# Mutating a nanobody against Cas2

The target was the CRISPR-associated endoribonuclease Cas2: MFVIVTYDIVEARSLNRIRRILRKYLTWTQNSVFEGNITEGKLHKCISEIENIIDNSEDSIYVYEIKNPNSIKKKCYGIDKYSDEMFI

The starting nanobody, numbered sequentially, was: EVQLQASGGGLVQAGGSLRLSCAASRSISGALLLGWYRQAPGKQRELVASITKKGSAEYPDSVKGRFAISRDNAENTVYLQMNSLKPEDTAVYYCNTFYSGGEDFWGQGTQVTVSS

Co-folded model of the target and the binder:
Amino acid sequence: MFVIVTYDIVEARSLNRIRRILRKYLTWTQNSVFEGNITEGKLHKCISEIENIIDNSEDSIYVYEIKNPNSIKKKCYGIDKYSDEMFI
Amino acid sequence: EVQLQASGGGLVQAGGSLRLSCAASRSISGALLLGWYRQAPGKQRELVASITKKGSAEYPDSVKGRFAISRDNAENTVYLQMNSLKPEDTAVYYCNTFYSGGEDFWGQGTQVTVSS
């Protein structure tokens, strides 16, 4: 499946740890955005690592699960730091 | 190193029930996520149940309402209760333990065969 993960993390130490976790599973596209193809099992493992760190009283994370990626058009304006290749 | 021993599989008629067990050699109380996966011949391995350290369980739509994962931290065992079994549930079922630091451990699997 294709997912987009967005987050708002208050503490800087937690933010850095969450970014390190997300890089293991997804591609960092913007300051608070990761995206990519992932299996359901790997997504659950990724979220379980993040839940072990976040403060539920002040941090938030949204996961958008997209069943059909072809129904979404992505347009980039400005610098495209993101590569579509499976392996770099 | 964690060793996982899955059991409870077998042959069952459609509409029947089975309970799978997975005994772990290491404490499961520290695991971030426990899971059951299945793989049918010629298909990719898929998640059928997961349960977090806090006890929150999740299921794909294909088994939701029919399967229930549970954990017994004292016995170091994770269970999968499978009800209303269908022929399409026929697969090898694997247990999985996932710990902090990304450590991922798999059992050898147990065969479940559902006849029509």

All structures and binding effects here came from predictions, not measurements.

## CDR3 and CDR1 around target K45

The first mutant combined G to A at position 101, G to L at 102 and D to Q at 104. Both glycines had grazed target E49, and D104 had formed a salt bridge with target K45. In the model, these mutations appeared to leave the binder far worse at binding. No reliable pose emerged, perhaps because of the lost charge or a stiffer CDR3.

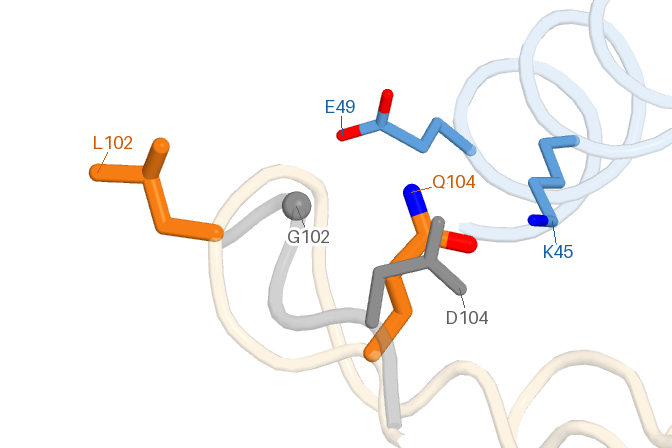
G to L at 102 and D to Q at 104 overlaid on the parent's pose near K45 and E49, with old side chains gray, new ones orange and target residues blue. Throughout, dashed lines are the polar contacts of just the one model drawn; some don't hold up in repeat predictions, and the text doesn't count them.

Next came L to K at position 32, L to S at 33 and N to Q at 96. The leucines had covered target H44, K45, S48, E49 and N52, while N96 had hydrogen-bonded to K45. The set was a large predicted loss for binding. The complex became uncertain, possibly for want of CDR1's hydrophobic surface.

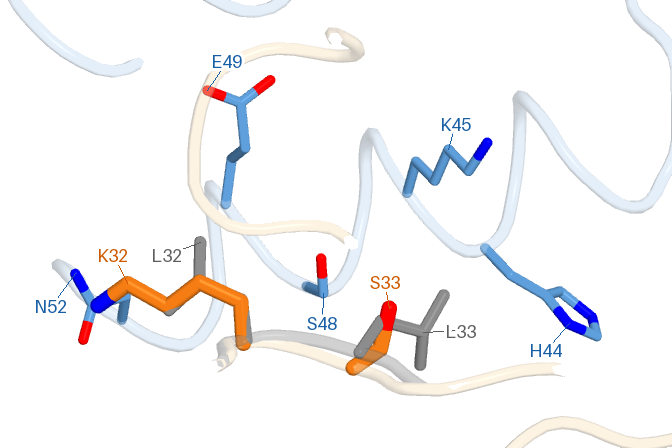
L to K at 32 and L to S at 33 overlaid on the parent's pose near target H44, K45, S48, E49 and N52.

N to K at position 96 changed only that hydrogen-bond partner of target K45. With lysine installed, the binder was predicted to be far inferior. It found no convincing pose, plausibly because two positive charges now faced each other.

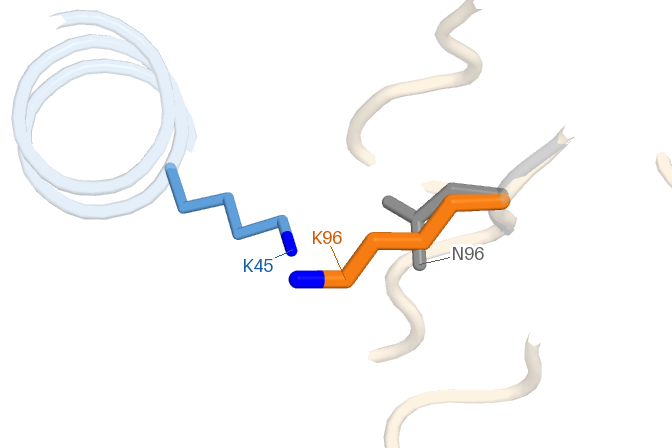
N to K at 96 overlaid on the parent's pose near target K45.

L to P at position 33 replaced the side chain resting on target H44, K45 and S48. Carrying proline, the binder was expected to bind far worse than the parent. Its placement was unresolved, and proline may have distorted the backbone as well as shrinking the contact.

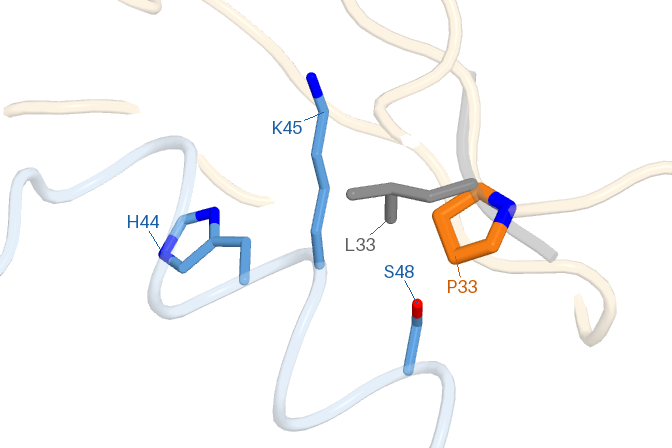
L to P at 33 overlaid on the parent's pose near target H44, K45 and S48.

## CDR2 and CDR1 around target H44

E to Q at position 58 altered a CDR2 residue that had packed against target H44 and hydrogen-bonded to it. In the model, this appeared to improve binding, and the mutant became the parent. Q58 kept the packing without the hydrogen bond, so the benefit probably came from removing a negative charge near target E40.

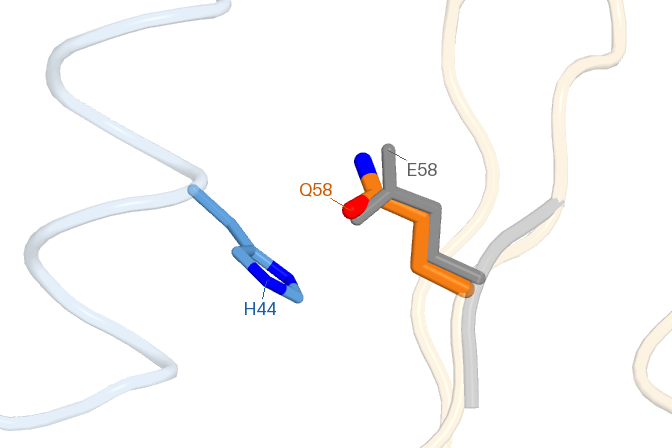
E to Q at 58 beside target H44.

T to N at position 52 changed a residue that had only brushed target E51. It was a large computed loss for binding. N52 in the binder made the same faint contact, so the contacts left this unexplained.

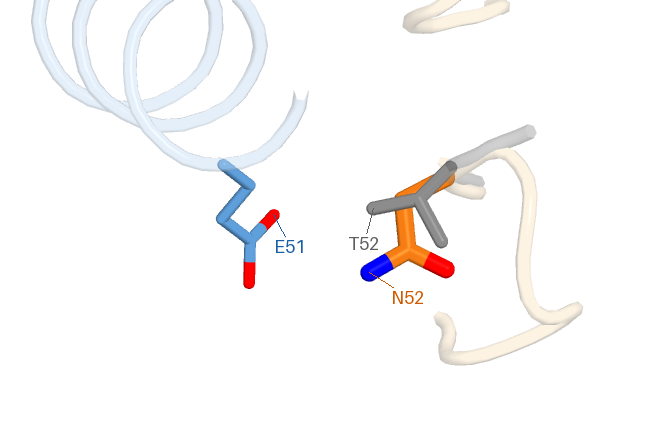
T to N at 52 beside target E51.

The next mutant had L to F at position 33, Q to H at 58 and G to A at 101. L33 had lain against target H44, K45 and S48, Q58 against H44, and G101 had skimmed K24 and E49. With all three installed, the binder was predicted to be superior, and it became the parent. F33 covered H44 and K45, H58 packed against E40 and H44 and hydrogen-bonded to E40, and A101 grazed K24. Binder T52 also settled onto H44 and S48 and hydrogen-bonded to E51. This suggested a closer CDR2 fit, though the mutant alone could not apportion credit.

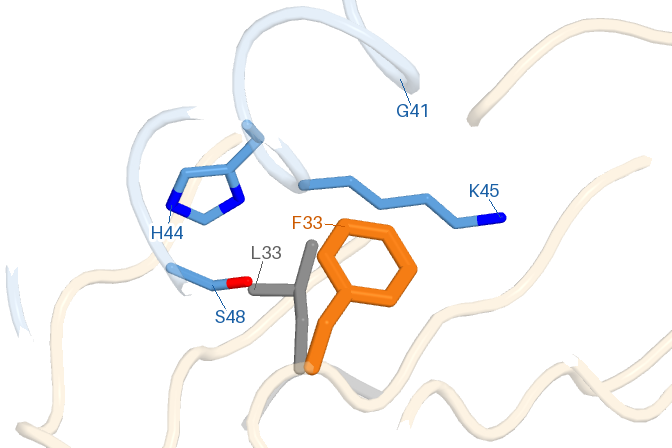
L to F at 33 among target G41, H44, K45 and S48.

F to L at position 33 then reverted just the ring lying on target H44 and K45. Carrying leucine, the binder was expected to bind worse than the parent. L33 reached both residues, but binder S50 lost its hydrogen bond to H44, and T52 its packing on H44 and S48. The ring apparently helped seat CDR2.

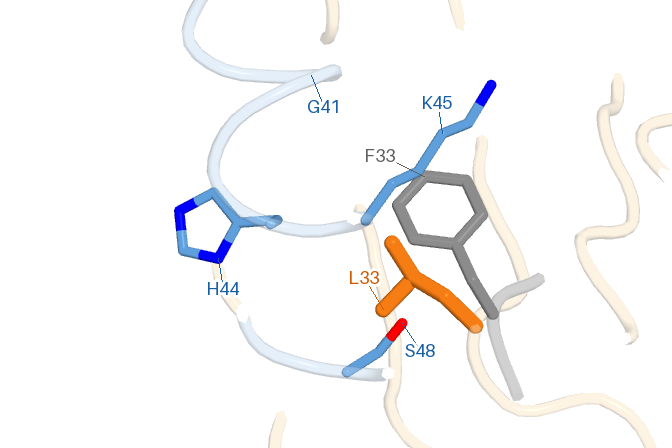
F to L at 33 among target G41, H44, K45 and S48.

## CDR2 along the target helix, from E40 to E51

T to I at position 52 came with K to R at 54 and D to E at 104. T52 had touched target H44 and S48 and hydrogen-bonded to E51, K54 had leaned on E51, and D104 had paired with K45. In the model, the trio appeared to weaken binding. The salt bridge and position 52's packing survived, R54 bonded to E51's backbone, and binder Y37 bonded to K45. Isoleucine lacked threonine's hydroxyl for E51, one possible cause.

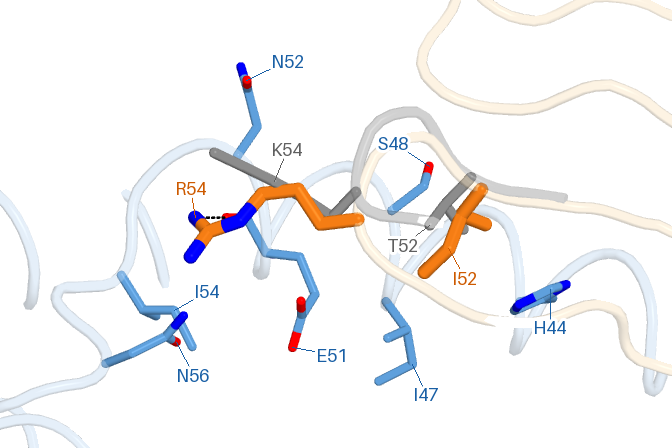
T to I at 52 and K to R at 54 near target H44, S48, E51 and N52.

Another mutant combined F to A at position 33, S to L at 56 and D to E at 104. F33 had covered target H44 and K45, S56 had made a backbone hydrogen bond with H44, and D104 had bridged to K45. This was a predicted loss for binding. E104 kept the bridge, but A33 and L56 made only glancing contacts. Despite some new CDR2 contacts, binder T52 slipped off H44 and H58 stopped packing on E40, consistent with a gap left by the ring.

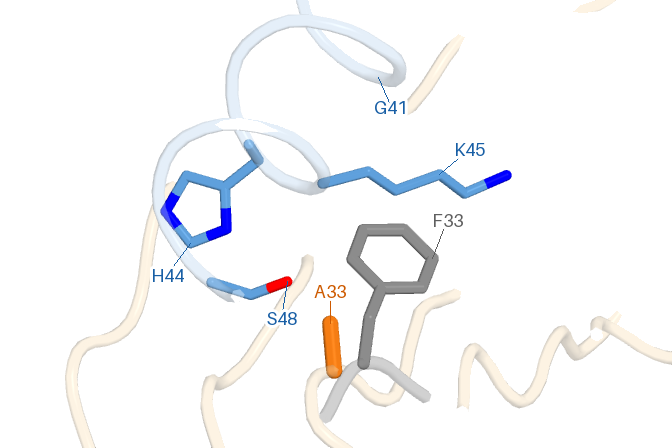
F to A at 33 among target G41, H44, K45 and S48.

S to N at position 56 changed only the residue with that backbone bond to target H44. With asparagine installed, the binder was predicted to be about equivalent, and the parent stayed. The new side chain hydrogen-bonded to target E51 and binder H58 bonded to H44, while S50 and T52 lost their H44 contacts. The exchanges seemed to cancel.

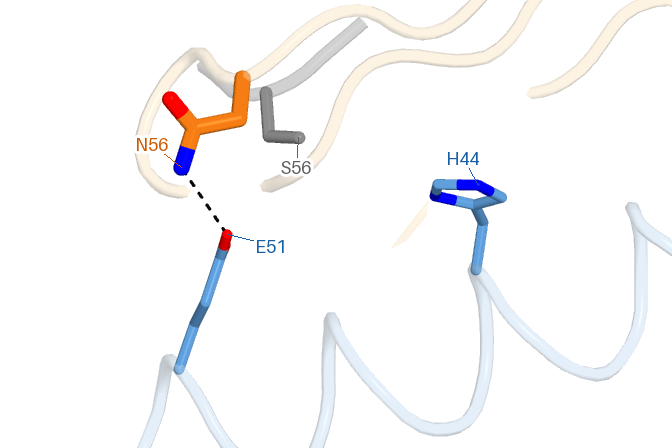
S to N at 56 near target H44 and E51.

F to L at position 33 was then paired with H to E at 58 and E to L at 103. F33 had rested on target H44 and K45, H58 on E40 and H44, and E103 had made no lasting contact. Carrying these, the binder was expected to bind far worse than the parent. L33 kept both contacts and L103 made none. E58 engaged H44 but not E40, and binder T52 lost its grip. Charge repulsion from E40 may have compounded the missing ring.

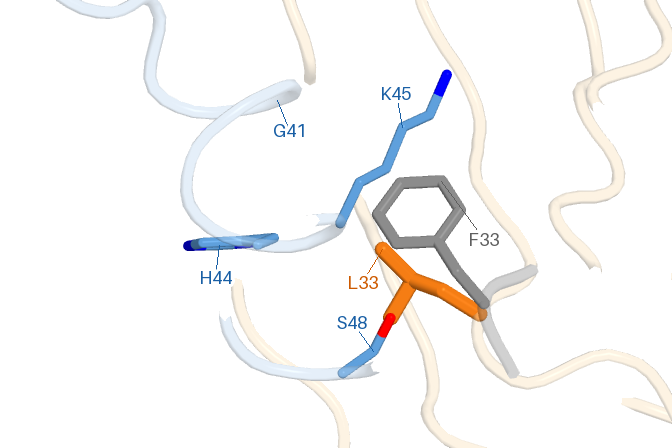
F to L at 33 among target G41, H44, K45 and S48.

S to F at position 50, K to E at 54 and D to G at 104 replaced the partners of target H44, E51 and K45, respectively. In the model, they appeared to leave binding far weaker. No trustworthy pose remained. Crowding at H44, an acid facing E51 and the missing salt bridge were all plausible causes.

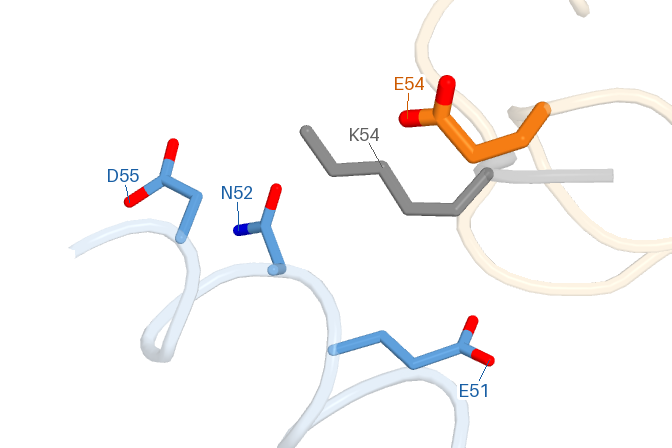
K to E at 54 overlaid on the parent's pose near target E51, N52 and D55.

## The aromatic contacts and neighboring CDR2 residues

F to Y at position 33 came with S to E at 50 and F to L at 98. F33 had covered target H44 and K45, S50 had hydrogen-bonded to H44, and F98 had packed against K45 and E49. Together they were a large computed loss for binding. The binder could not be placed confidently, perhaps because a new hydroxyl and charge were hard to bury.

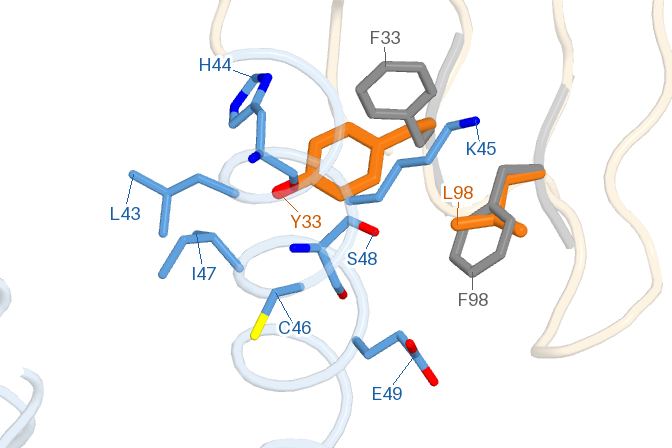
F to Y at 33 and F to L at 98 overlaid on the parent's pose near target H44, K45, S48 and E49.

Next were F to L at position 33, K to R at 54 and H to M at 58, at residues that had contacted target H44 and K45, E51, and E40 and H44, respectively. With these installed, the binder was predicted to be inferior. L33 added S48 and R54 hydrogen-bonded to target N56 and E51's backbone, but M58 touched only H44. Binder T52 again lost its packing, suggesting the leucine was at least partly responsible.

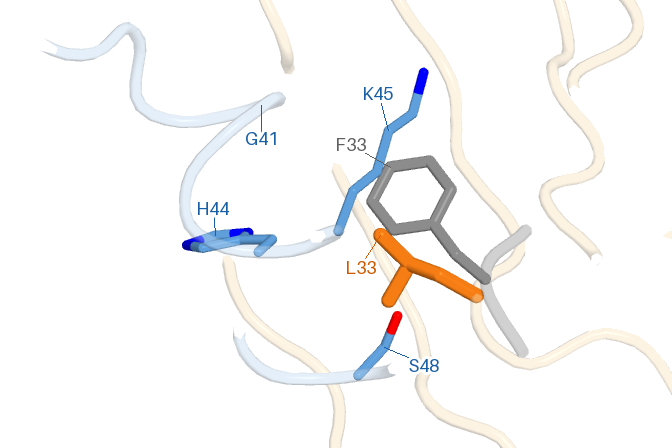
F to L at 33 among target G41, H44, K45 and S48.

F to N at position 98 removed the CDR3 ring from target K45 and E49. Carrying asparagine, the binder was expected to bind worse than the parent. N98 held no persistent contact, probably being too short and polar to cover those side chains' carbon stems.

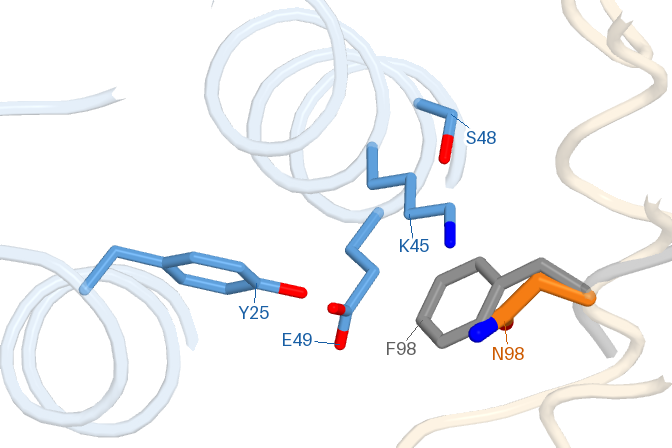
F to N at 98 near target Y25, K45, S48 and E49.

Another mutant had F to L at position 33, K to R at 54 and A to G at 101. F33 had sat on target H44 and K45, K54 on E51, and A101 had grazed K24. In the model, the combination appeared to reduce binding. L33 retained both contacts, while R54 only skimmed target N56, and G101 only E49. Binder S50 and T52 lost the same contacts as with leucine alone, again implicating position 33.

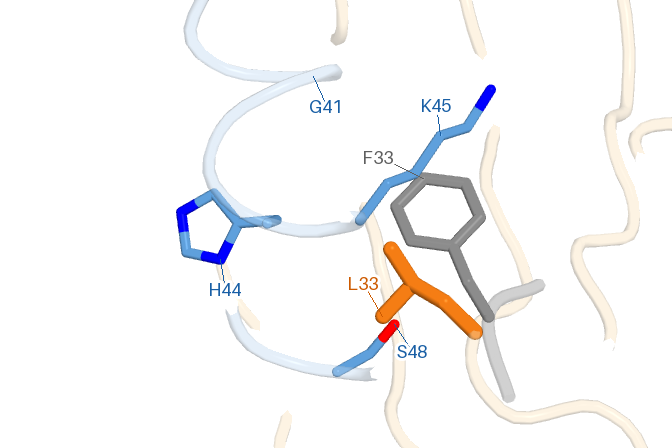
F to L at 33 among target G41, H44, K45 and S48.

H to D at position 58 replaced the ring that had touched target H44 and hydrogen-bonded to E40. It was a large predicted loss for binding. No dependable pose was found, which fitted the idea that an acid here was repelled by E40.

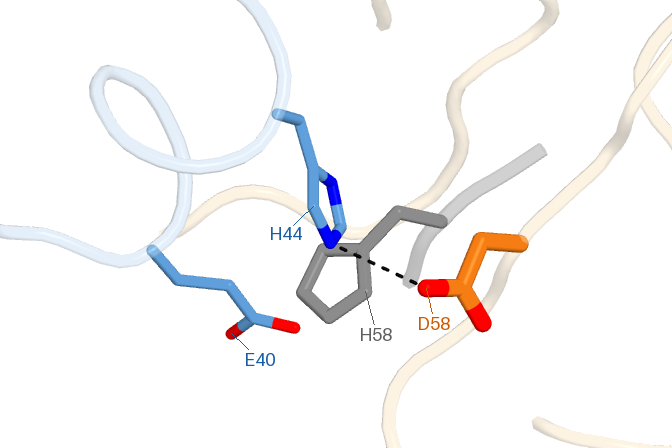
H to D at 58 overlaid on the parent's pose near target E40 and H44.

## What the target wants from a binder

The best design carried L to F at position 33, E to H at 58 and G to A at 101. It was predicted to bind far better than the start, with moderate confidence in its interface: EVQLQASGGGLVQAGGSLRLSCAASRSISGALFLGWYRQAPGKQRELVASITKKGSAHYPDSVKGRFAISRDNAENTVYLQMNSLKPEDTAVYYCNTFYSAGEDFWGQGTQVTVSS

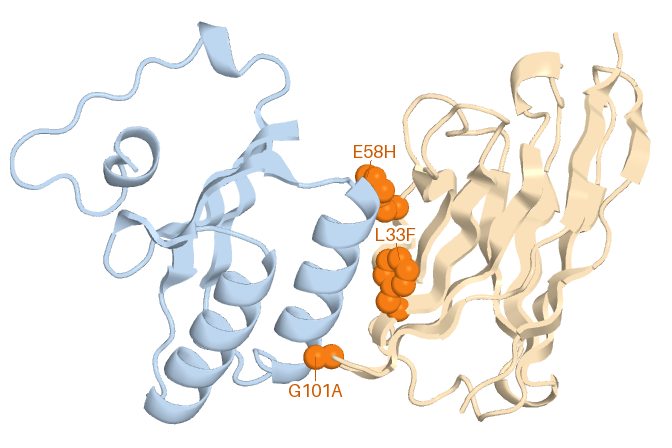
The whole final complex, with the target pale blue, the binder pale orange and side chains differing from the start as orange spheres.

The predictions favored covering the target helix around H44 and K45 with phenylalanines at binder positions 33 and 98. K45 was best met by N96 and an acid at 104, though the latter was never tested alone. Position 58 favored a non-acidic residue, with histidine reaching both E40 and H44. T52 supplied packing and a hydroxyl for E51, and position 56 accepted serine or asparagine. Binder L32, Y37, L47, S50, K54 and a D61 salt bridge to target K67 completed the modelled interface.

The predictions argued against acids at 58, lysine at 96, proline or smaller side chains at 33, and asparagine at 52 or 98.